The surface covered by this nanobody is a patch of helices and loops on a pyrimidine dimer DNA glycosylase from the DPANN group. The sequence shown may be just one domain of that enzyme.

Target: MRMWMIEPELLCRQHLLGEHFEIHKAAGNLRHSGKWTKSLTRKGFLEPQNFLSRHNKLVIEMERRGFMHNSPLNVSDIDLPDGNVNTEMSVRDLRKRCGECLKR

Starting nanobody: EVQLLESGGGLVQPGGSLRLSCAASGRISDYIAMAWFRQAPGKERELVSEIWRDGTINYADSVKGRFTISRDNSKNTLYLQMNSLKPEDTAVYYCNALARSGGGVSSYWGQGTLVTVSS

Predicted complex (target, then binder):
Amino acid sequence: MRMWMIEPELLCRQHLLGEHFEIHKAAGNLRHSGKWTKSLTRKGFLEPQNFLSRHNKLVIEMERRGFMHNSPLNVSDIDLPDGNVNTEMSVRDLRKRCGECLKR
Amino acid sequence: EVQLLESGGGLVQPGGSLRLSCAASGRISDYIAMAWFRQAPGKERELVSEIWRDGTINYADSVKGRFTISRDNSKNTLYLQMNSLKPEDTAVYYCNALARSGGGVSSYWGQGTLVTVSS
């Protein structure tokens, strides 16, 4: 469960929609305990300071592919912790786990 | 901006050998990874071999022991030595690079070089 932080065009349908969903779930978690989101951020899986910008890039690509999207993201009321996703590890993991990502 | 140009394809008999080259416009030591893909008629593009910046090398099972990927950082060139070629290796071979672009990672492709293995 993570943000990939690579060009959204490189993601297959499952991983594109998946990252979009995970951002919403992680932002929602910060409105409550925030434990799950903070833990994943320390592990280098999330960049909460970039939730909105990343979400919007994913939505642009989702719309380009014709996917329906009705889930705006609002994080203005949340203190977002800082994280850093290792995009080299993202591409390594996607290349290993997914036959469709990185081919586009 | 990364530009990739493949060469070395051609017609060869089964059991023969070819060496593919991929010249890059940028410094390949800075790329995250480079790879060879191939696409046979009527099939999906598939990974053949890859080399990562840290030197990690992987091969598709179908080519292990027959193909060798290498790079020459001083010439900014990726190679694929293909030995013991089979008709099943007939495909267009593409060079690929993963490189940083702005705040992310982008994938770059060459135009491909045709390898035909036929008696």
């Amino acid at each position: 469960m993570r943000m990939w932080m690579i060009e959204p065009e490189l993601l297959c349908r499952q991983h594109l929609l998946g990252e979009h969903f995970e951002i919403h779930k992680a932002a929602g978690n910060l409105r409550h305990s925030g434990k799950w989101t903070k833990s994943l951020t320390r592990k280098g899986f999330l960049e909460p300071q970039n939730f909105l910008s990343r979400h919007n890039k994913l939505v642009i690509e989702m719309e380009r592919r014709g996917f329906m999207h009705n889930s705006p993201l609002n994080v203005s009321d949340i203190d977002l912790p800082d994280g850093n996703v290792n995009t080299e590890m993202s591409v390594r993991d996607l290349r290993k786990r997914c036959g469709e990502c990185l081919k586009r | 901006e990364v530009q990739l140009l493949e060469s070395g394809g051609g017609l060869v008999q089964p059991g023969g050998s070819l060496r593919l080259s991929c010249a890059a416009s940028g410094r390949i030591s800075d790329y995250i990874a480079m790879a060879w893909f191939r696409q046979a008629p009527g099939k999906e593009r598939e990974l053949v071999s890859e080399i990562w910046r840290d030197g990690t090398i992987n091969y598709a099972d179908s080519v292990k022991g027959r193909f060798t990927i290498s790079r020459d950082n001083s010439k900014n060139t990726l190679y694929l030595q293909m030995n013991s070629l089979k008709p099943e290796d007939t495909a267009v071979y593409y060079c690929n690079a993963l490189a940083r672009s702005g705040g992310g990672v982008s994938s770059y492709w060459g135009q491909g070089t045709l390898v035909t293995v036929s008696s």

Residues are numbered sequentially along each chain, without an antibody numbering scheme. All structures and verdicts on binding come from computation, and none has been tested by experiment. Each mutant carries replacements in the binder and is compared with the baseline, the best design up to that point.

Q: What does E50V do in CDR2?

A: Computed binding goes down. Binder E50 forms a salt bridge with target R95, and the mutant cannot be placed reliably on the target. Valine is short and uncharged, so losing that pairing is the likely cause. The starting design remains the baseline.

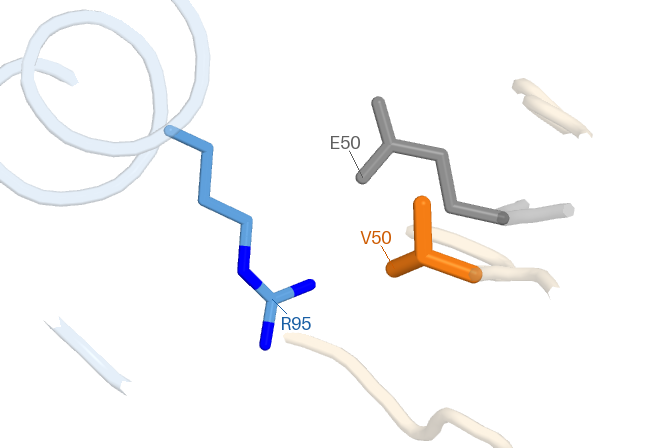
E50V beside target R95, with the old side chain gray, the new one orange and target residues blue, as in all the close-ups. Here and below, any dashes link polar atoms that lie close in one sampled model; the description keeps to bonds found in a majority of the models.

Q: How does D54E/N96S/R100K, spanning CDR2 and CDR3, compare?

A: The modelled interaction gets weaker, so the mutant is dropped. In the baseline, binder D54 pairs with target R92, N96 grazes target R95, and R100 hydrogen-bonds to target T87. The replacements preserve charge but alter reach, which may matter for such polar contacts. With no dependable model of the complex, none can be singled out.

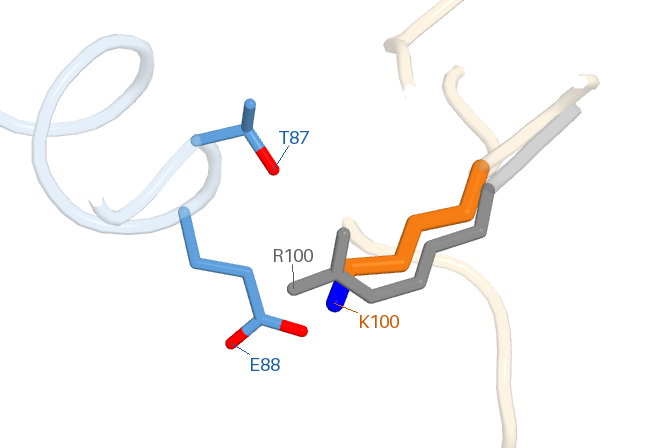
R100K with target T87 and E88.

Q: What about D54G/L98M, in the same two loops?

A: This pair is expected to hurt and is not kept. Glycine removes the carboxylate that meets target R92, while methionine replaces a leucine lying loosely against target V91 and R95. The lost salt bridge is a plausible cause, but the mutant's position on the target is uncertain.

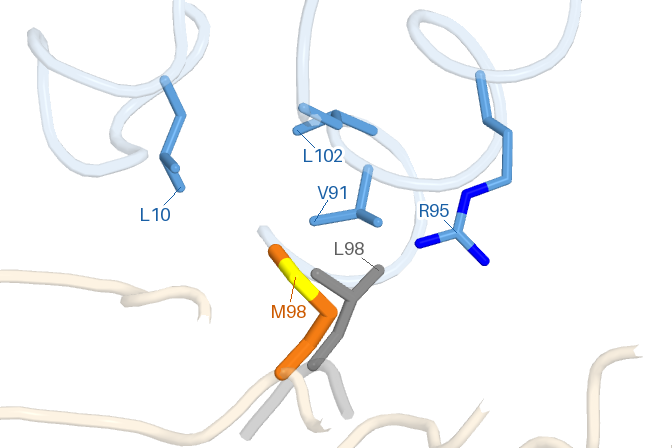
L98M among target L10, V91, R95 and L102.

Q: What follows from I32E in CDR1?

A: The modelled interface deteriorates, and isoleucine stays. Binder I32 rests against target E88, so glutamate would put one negative charge beside another. Repulsion is a reasonable inference, although no convincing bound arrangement emerges to confirm it.

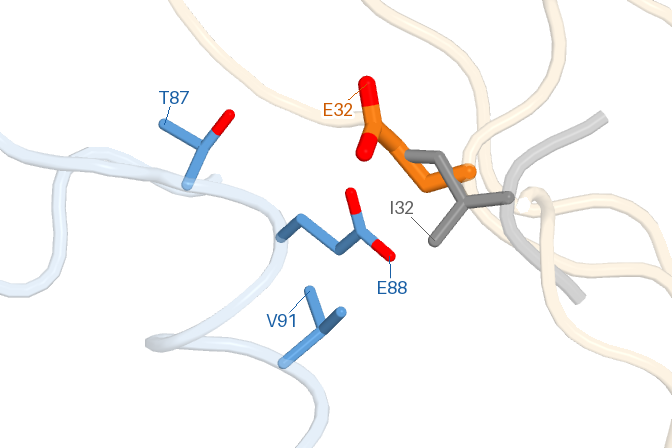
I32E near target T87, E88 and V91.

Q: What is the effect of G104L in CDR3?

A: Computed binding goes up sharply, making this the new baseline. Glycine has no lasting contact here, whereas leucine packs against target M5, E7 and K57. Neighboring binder V105 also gains contact with target T87. Leucine probably fills unused space, lying against the methionine and the hydrocarbon stems of the charged residues.

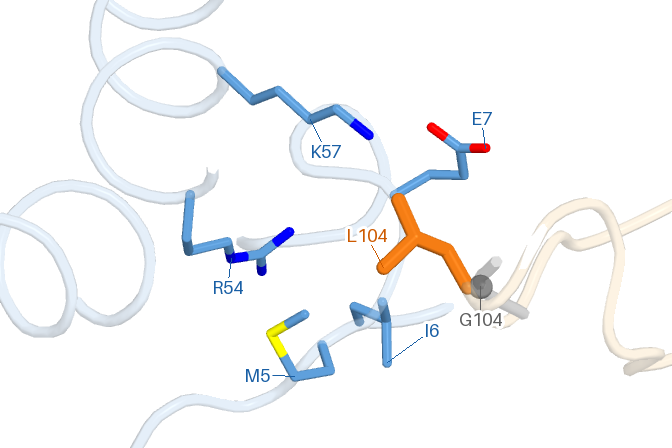
G104L with target M5, I6, E7, R54 and K57.

Q: How does T56S/L104G/S106D, in CDR2 and CDR3, fare?

A: The modelled interaction gets weaker, and the baseline stands. Serine 56 only brushes target R92, as threonine does. Returning to glycine gives up the leucine's packing, aspartate 106 sits near the like charge of target E7, and binder V105 loses its backbone hydrogen bond to E7. The reversal at 104 probably costs something, and repulsion may add to it.

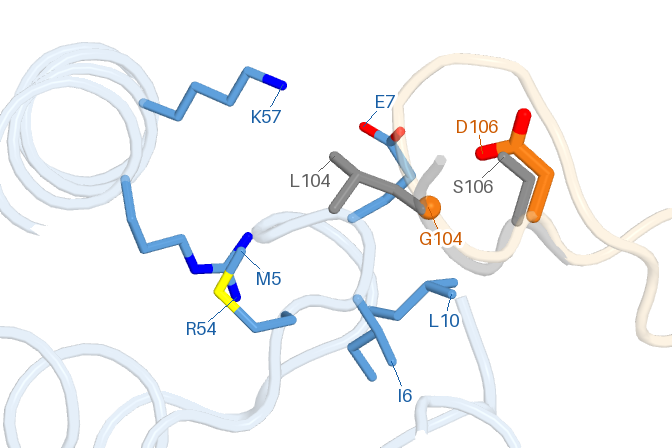
L104G and S106D near target M5, E7, L10 and K57.

Q: What happens with W52F/A99G, again in CDR2 and CDR3?

A: The modelled interface improves, and both replacements are carried forward. Tryptophan covers target V91, R92 and R95, while phenylalanine retains only R92. However, binder I32 now packs on target T87 and V91, and binder E50 on R95, though binder R100 loses its hydrogen bond to T87. Position 99 makes no persistent contact either way. A smaller ring or a more flexible loop may let the neighbors settle closer.

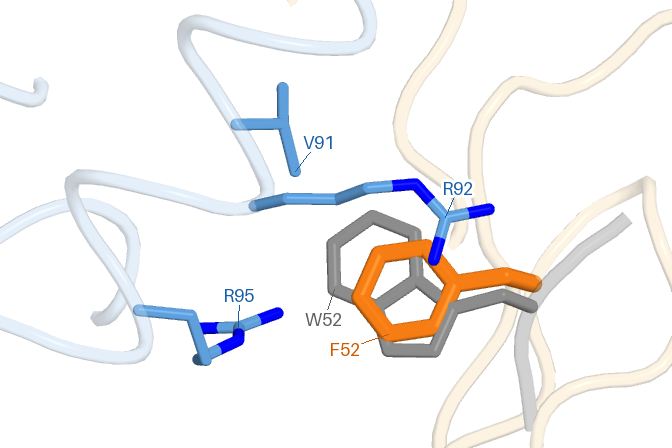
W52F against target V91, R92 and R95.

Q: What does R100L/S106A/S107A do to CDR3?

A: Computed binding goes up, and this mutant becomes the baseline. Leucine 100 packs on target T87 as arginine did, alanine 107 keeps the contact with target L10, and alanine 106 gives up a hydrogen bond to target E7. Binder L47 gains target R95 and F52 gains target V91. Against that, binder D54 approaches the like-charged target E88, and W109 loses its hold on target R104. Nonpolar side chains may suit this face, but the credit cannot be divided.

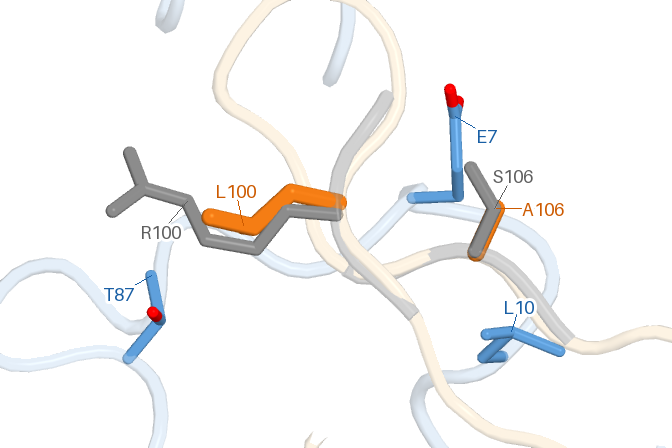
R100L and S106A with target E7, L10 and T87.

Q: Where does I32E/T56D/A107T, touching all three CDRs, lead?

A: The modelled interface deteriorates severely, with no trustworthy placement of the binder, and the mutant is discarded. Binder I32 packs on target T87, E88 and V91, T56 skims target R92, and A107 lies against target L10. Glutamate at 32 has already hurt alone, making it a suspect, though the other replacements may contribute.

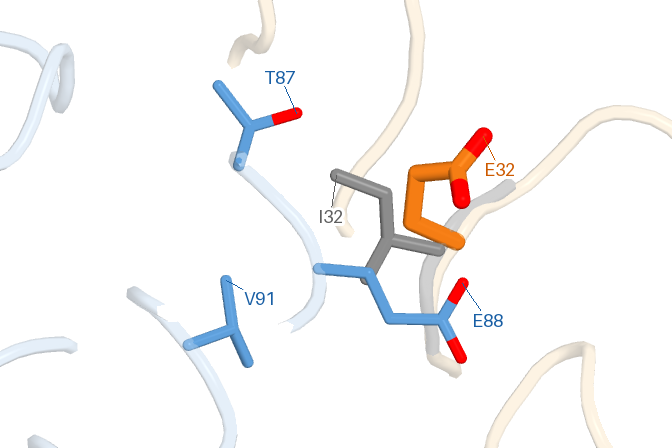
I32E, laid onto the baseline's pose, with target T87, E88 and V91.

Q: How about F52D/A106R, in CDR2 and CDR3?

A: Computed binding goes down steeply, so neither is kept. Aspartate 52 forms a salt bridge with target R92, and arginine 106 turns a faint contact with target E7 into packing and a salt bridge. Yet the ring's packing on target V91 and R92 disappears, binder I32 leaves target T87, and binder L47 leaves target R95. Exposed charge pairs compete with water and apparently cannot repay the lost packing, even with binder D54 now clear of target E88.

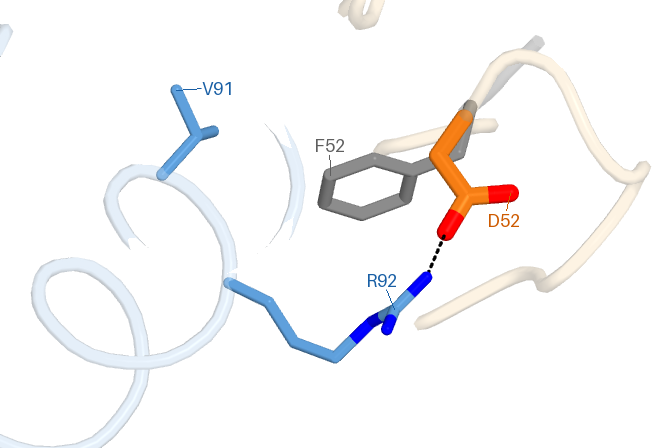
F52D beside target V91 and R92.

Q: What comes of I32V/F52L/L98F, with one replacement in each CDR?

A: The modelled interaction gets much weaker, leaving the baseline in place. Valine 32 keeps target E88 and V91 but misses T87, and leucine 52 keeps target R92 but misses V91. Phenylalanine 98 packs on target R95 and L102, where leucine packed on V91. All remain hydrophobic, which suggests that shape matters too, particularly around V91.

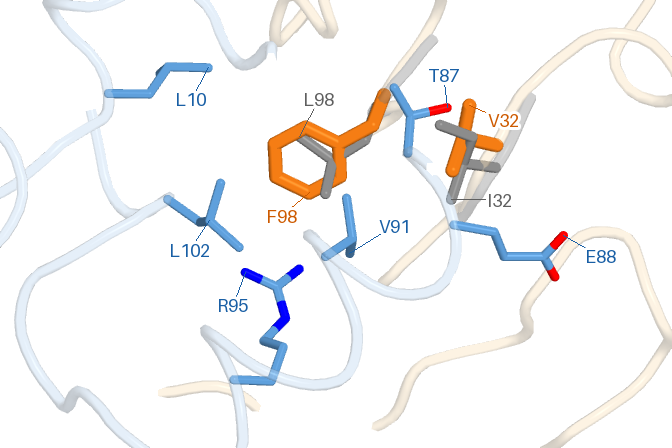
I32V and L98F with target T87, E88, V91, R95 and L102.

Q: What is the result of S101N in CDR3?

A: Computed binding is essentially unchanged, and serine is retained. Either side chain only grazes target E7, so this position probably contributes little. Binder L104 loses contact with target K57 without evident cost.

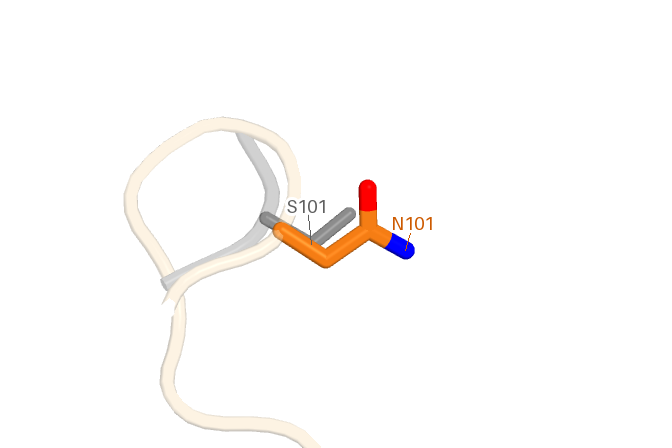
S101N, with no target residue near enough to be drawn.

Q: How does I32W/F52L, in CDR1 and CDR2, perform?

A: It is expected to hurt and is set aside. Tryptophan keeps the isoleucine's packing and adds a hydrogen bond to target T87, but leucine 52 loses target V91 and hardly reaches R92. Binder R53 and L98 gain target E88 and L102 respectively, while binder L47 and L104 lose target R95 and K57. The missing ring at 52 may outweigh the gains, or the bulky tryptophan may shift the fit.

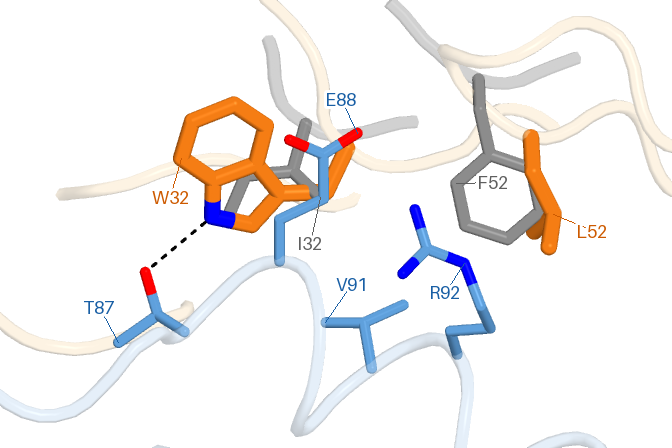
I32W and F52L with target T87, E88, V91 and R92.

Q: What does N96D/L104D bring to CDR3?

A: Computed binding goes down heavily, and the mutant is rejected. Binder N96 has only a glancing contact with target R95, but L104 packs on target M5, E7 and K57. Aspartate at 104 would remove that nonpolar surface and place an acid near E7. This remains an inference, since the complex cannot be modelled with confidence.

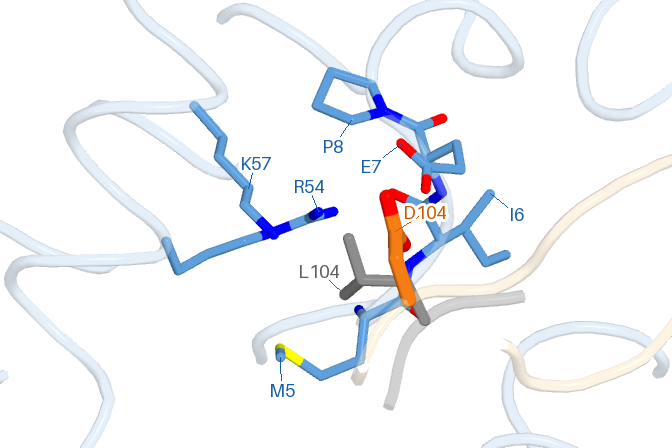
L104D, laid onto the baseline's pose, near target M5, E7, R54 and K57.

Q: What changes with T56R/L104F, in CDR2 and CDR3?

A: The modelled interface deteriorates greatly, so the baseline holds. Arginine 56 puts a positive charge near target R92, which threonine merely skims. Phenylalanine keeps the leucine's partners and adds target R54. In the framework, binder F37 loses target K103, while W109 gains a hydrogen bond to the backbone of target R104. Repulsion at 56 is plausible, but the larger ring cannot be cleared of blame.

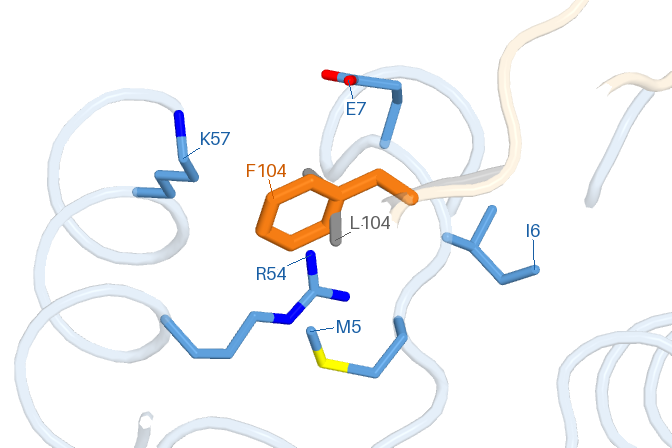
L104F with target M5, I6, E7, R54 and K57.

Q: How does F52Y/S101K/G102N, across CDR2 and CDR3, turn out?

A: The modelled interaction stays about level, and the mutant is not adopted. Tyrosine still packs on target R92, though no longer on V91. Lysine 101 only brushes target E7, like serine, and position 102 remains without a stable partner. An aromatic ring at 52 and changes at these peripheral positions seem tolerated.

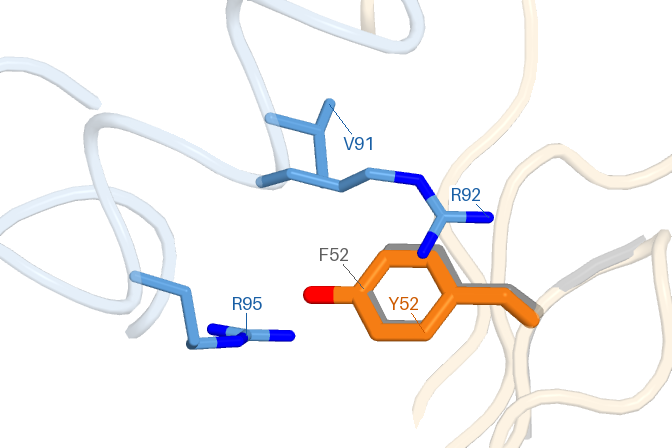
F52Y beside target V91, R92 and R95.

Q: What does L100G do in CDR3?

A: Computed binding goes down, and leucine stays. Glycine loses the packing on target T87, and binder L47 and F52 also lose target R95 and V91. The leucine probably helps seat the wider interface as well as making its own contact.

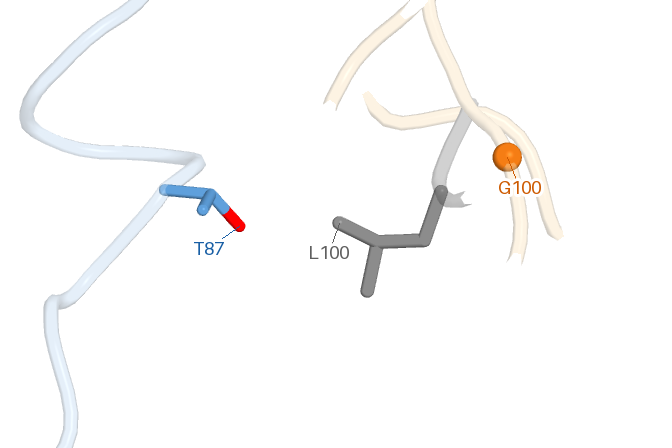
L100G next to target T87.

The best design overall is W52F/A99G/R100L/G104L/S106A/S107A. Its modelled interface is confident, and its predicted binding is far better than that of the start.

Final nanobody: EVQLLESGGGLVQPGGSLRLSCAASGRISDYIAMAWFRQAPGKERELVSEIFRDGTINYADSVKGRFTISRDNSKNTLYLQMNSLKPEDTAVYYCNALGLSGGLVAAYWGQGTLVTVSS

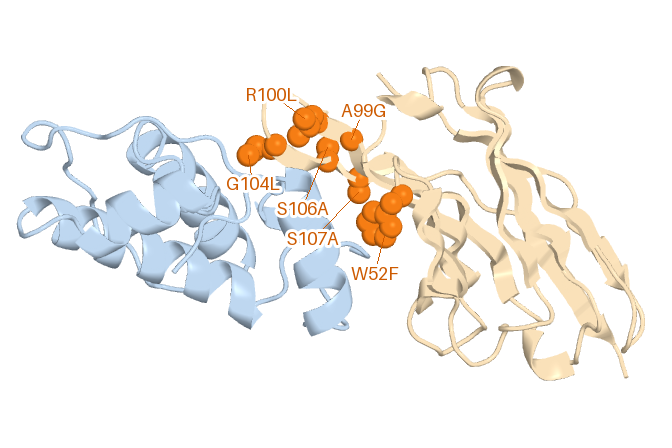
The final complex, with the target pale blue, the binder pale orange and side chains that differ from the start as orange spheres.

For this target, the predictions favor well-fitted nonpolar packing alongside the existing salt bridges. Binder L104 against target M5, E7 and K57 has the clearest support. Next to it, V105 packs on target I6, T87 and V91 and hydrogen-bonds through its backbone to M5 and E7. The target patch around T87 and V91 suits isoleucine at binder 32, leucines at 98 and 100, and a single aromatic ring at 52. Binder E50 and D54 supply acids for target R95 and R92. At the edges, binder A107 meets target L10, L47 meets R95, and F37 and W109 meet K103.

The predictions argue against an acid at binder 32, valine at 50 and glycine at 100. Less certainly, because these came with other replacements, they discourage an acid at 104 or 106, arginine at 56, and giving up the ring at 52, even for a new salt bridge.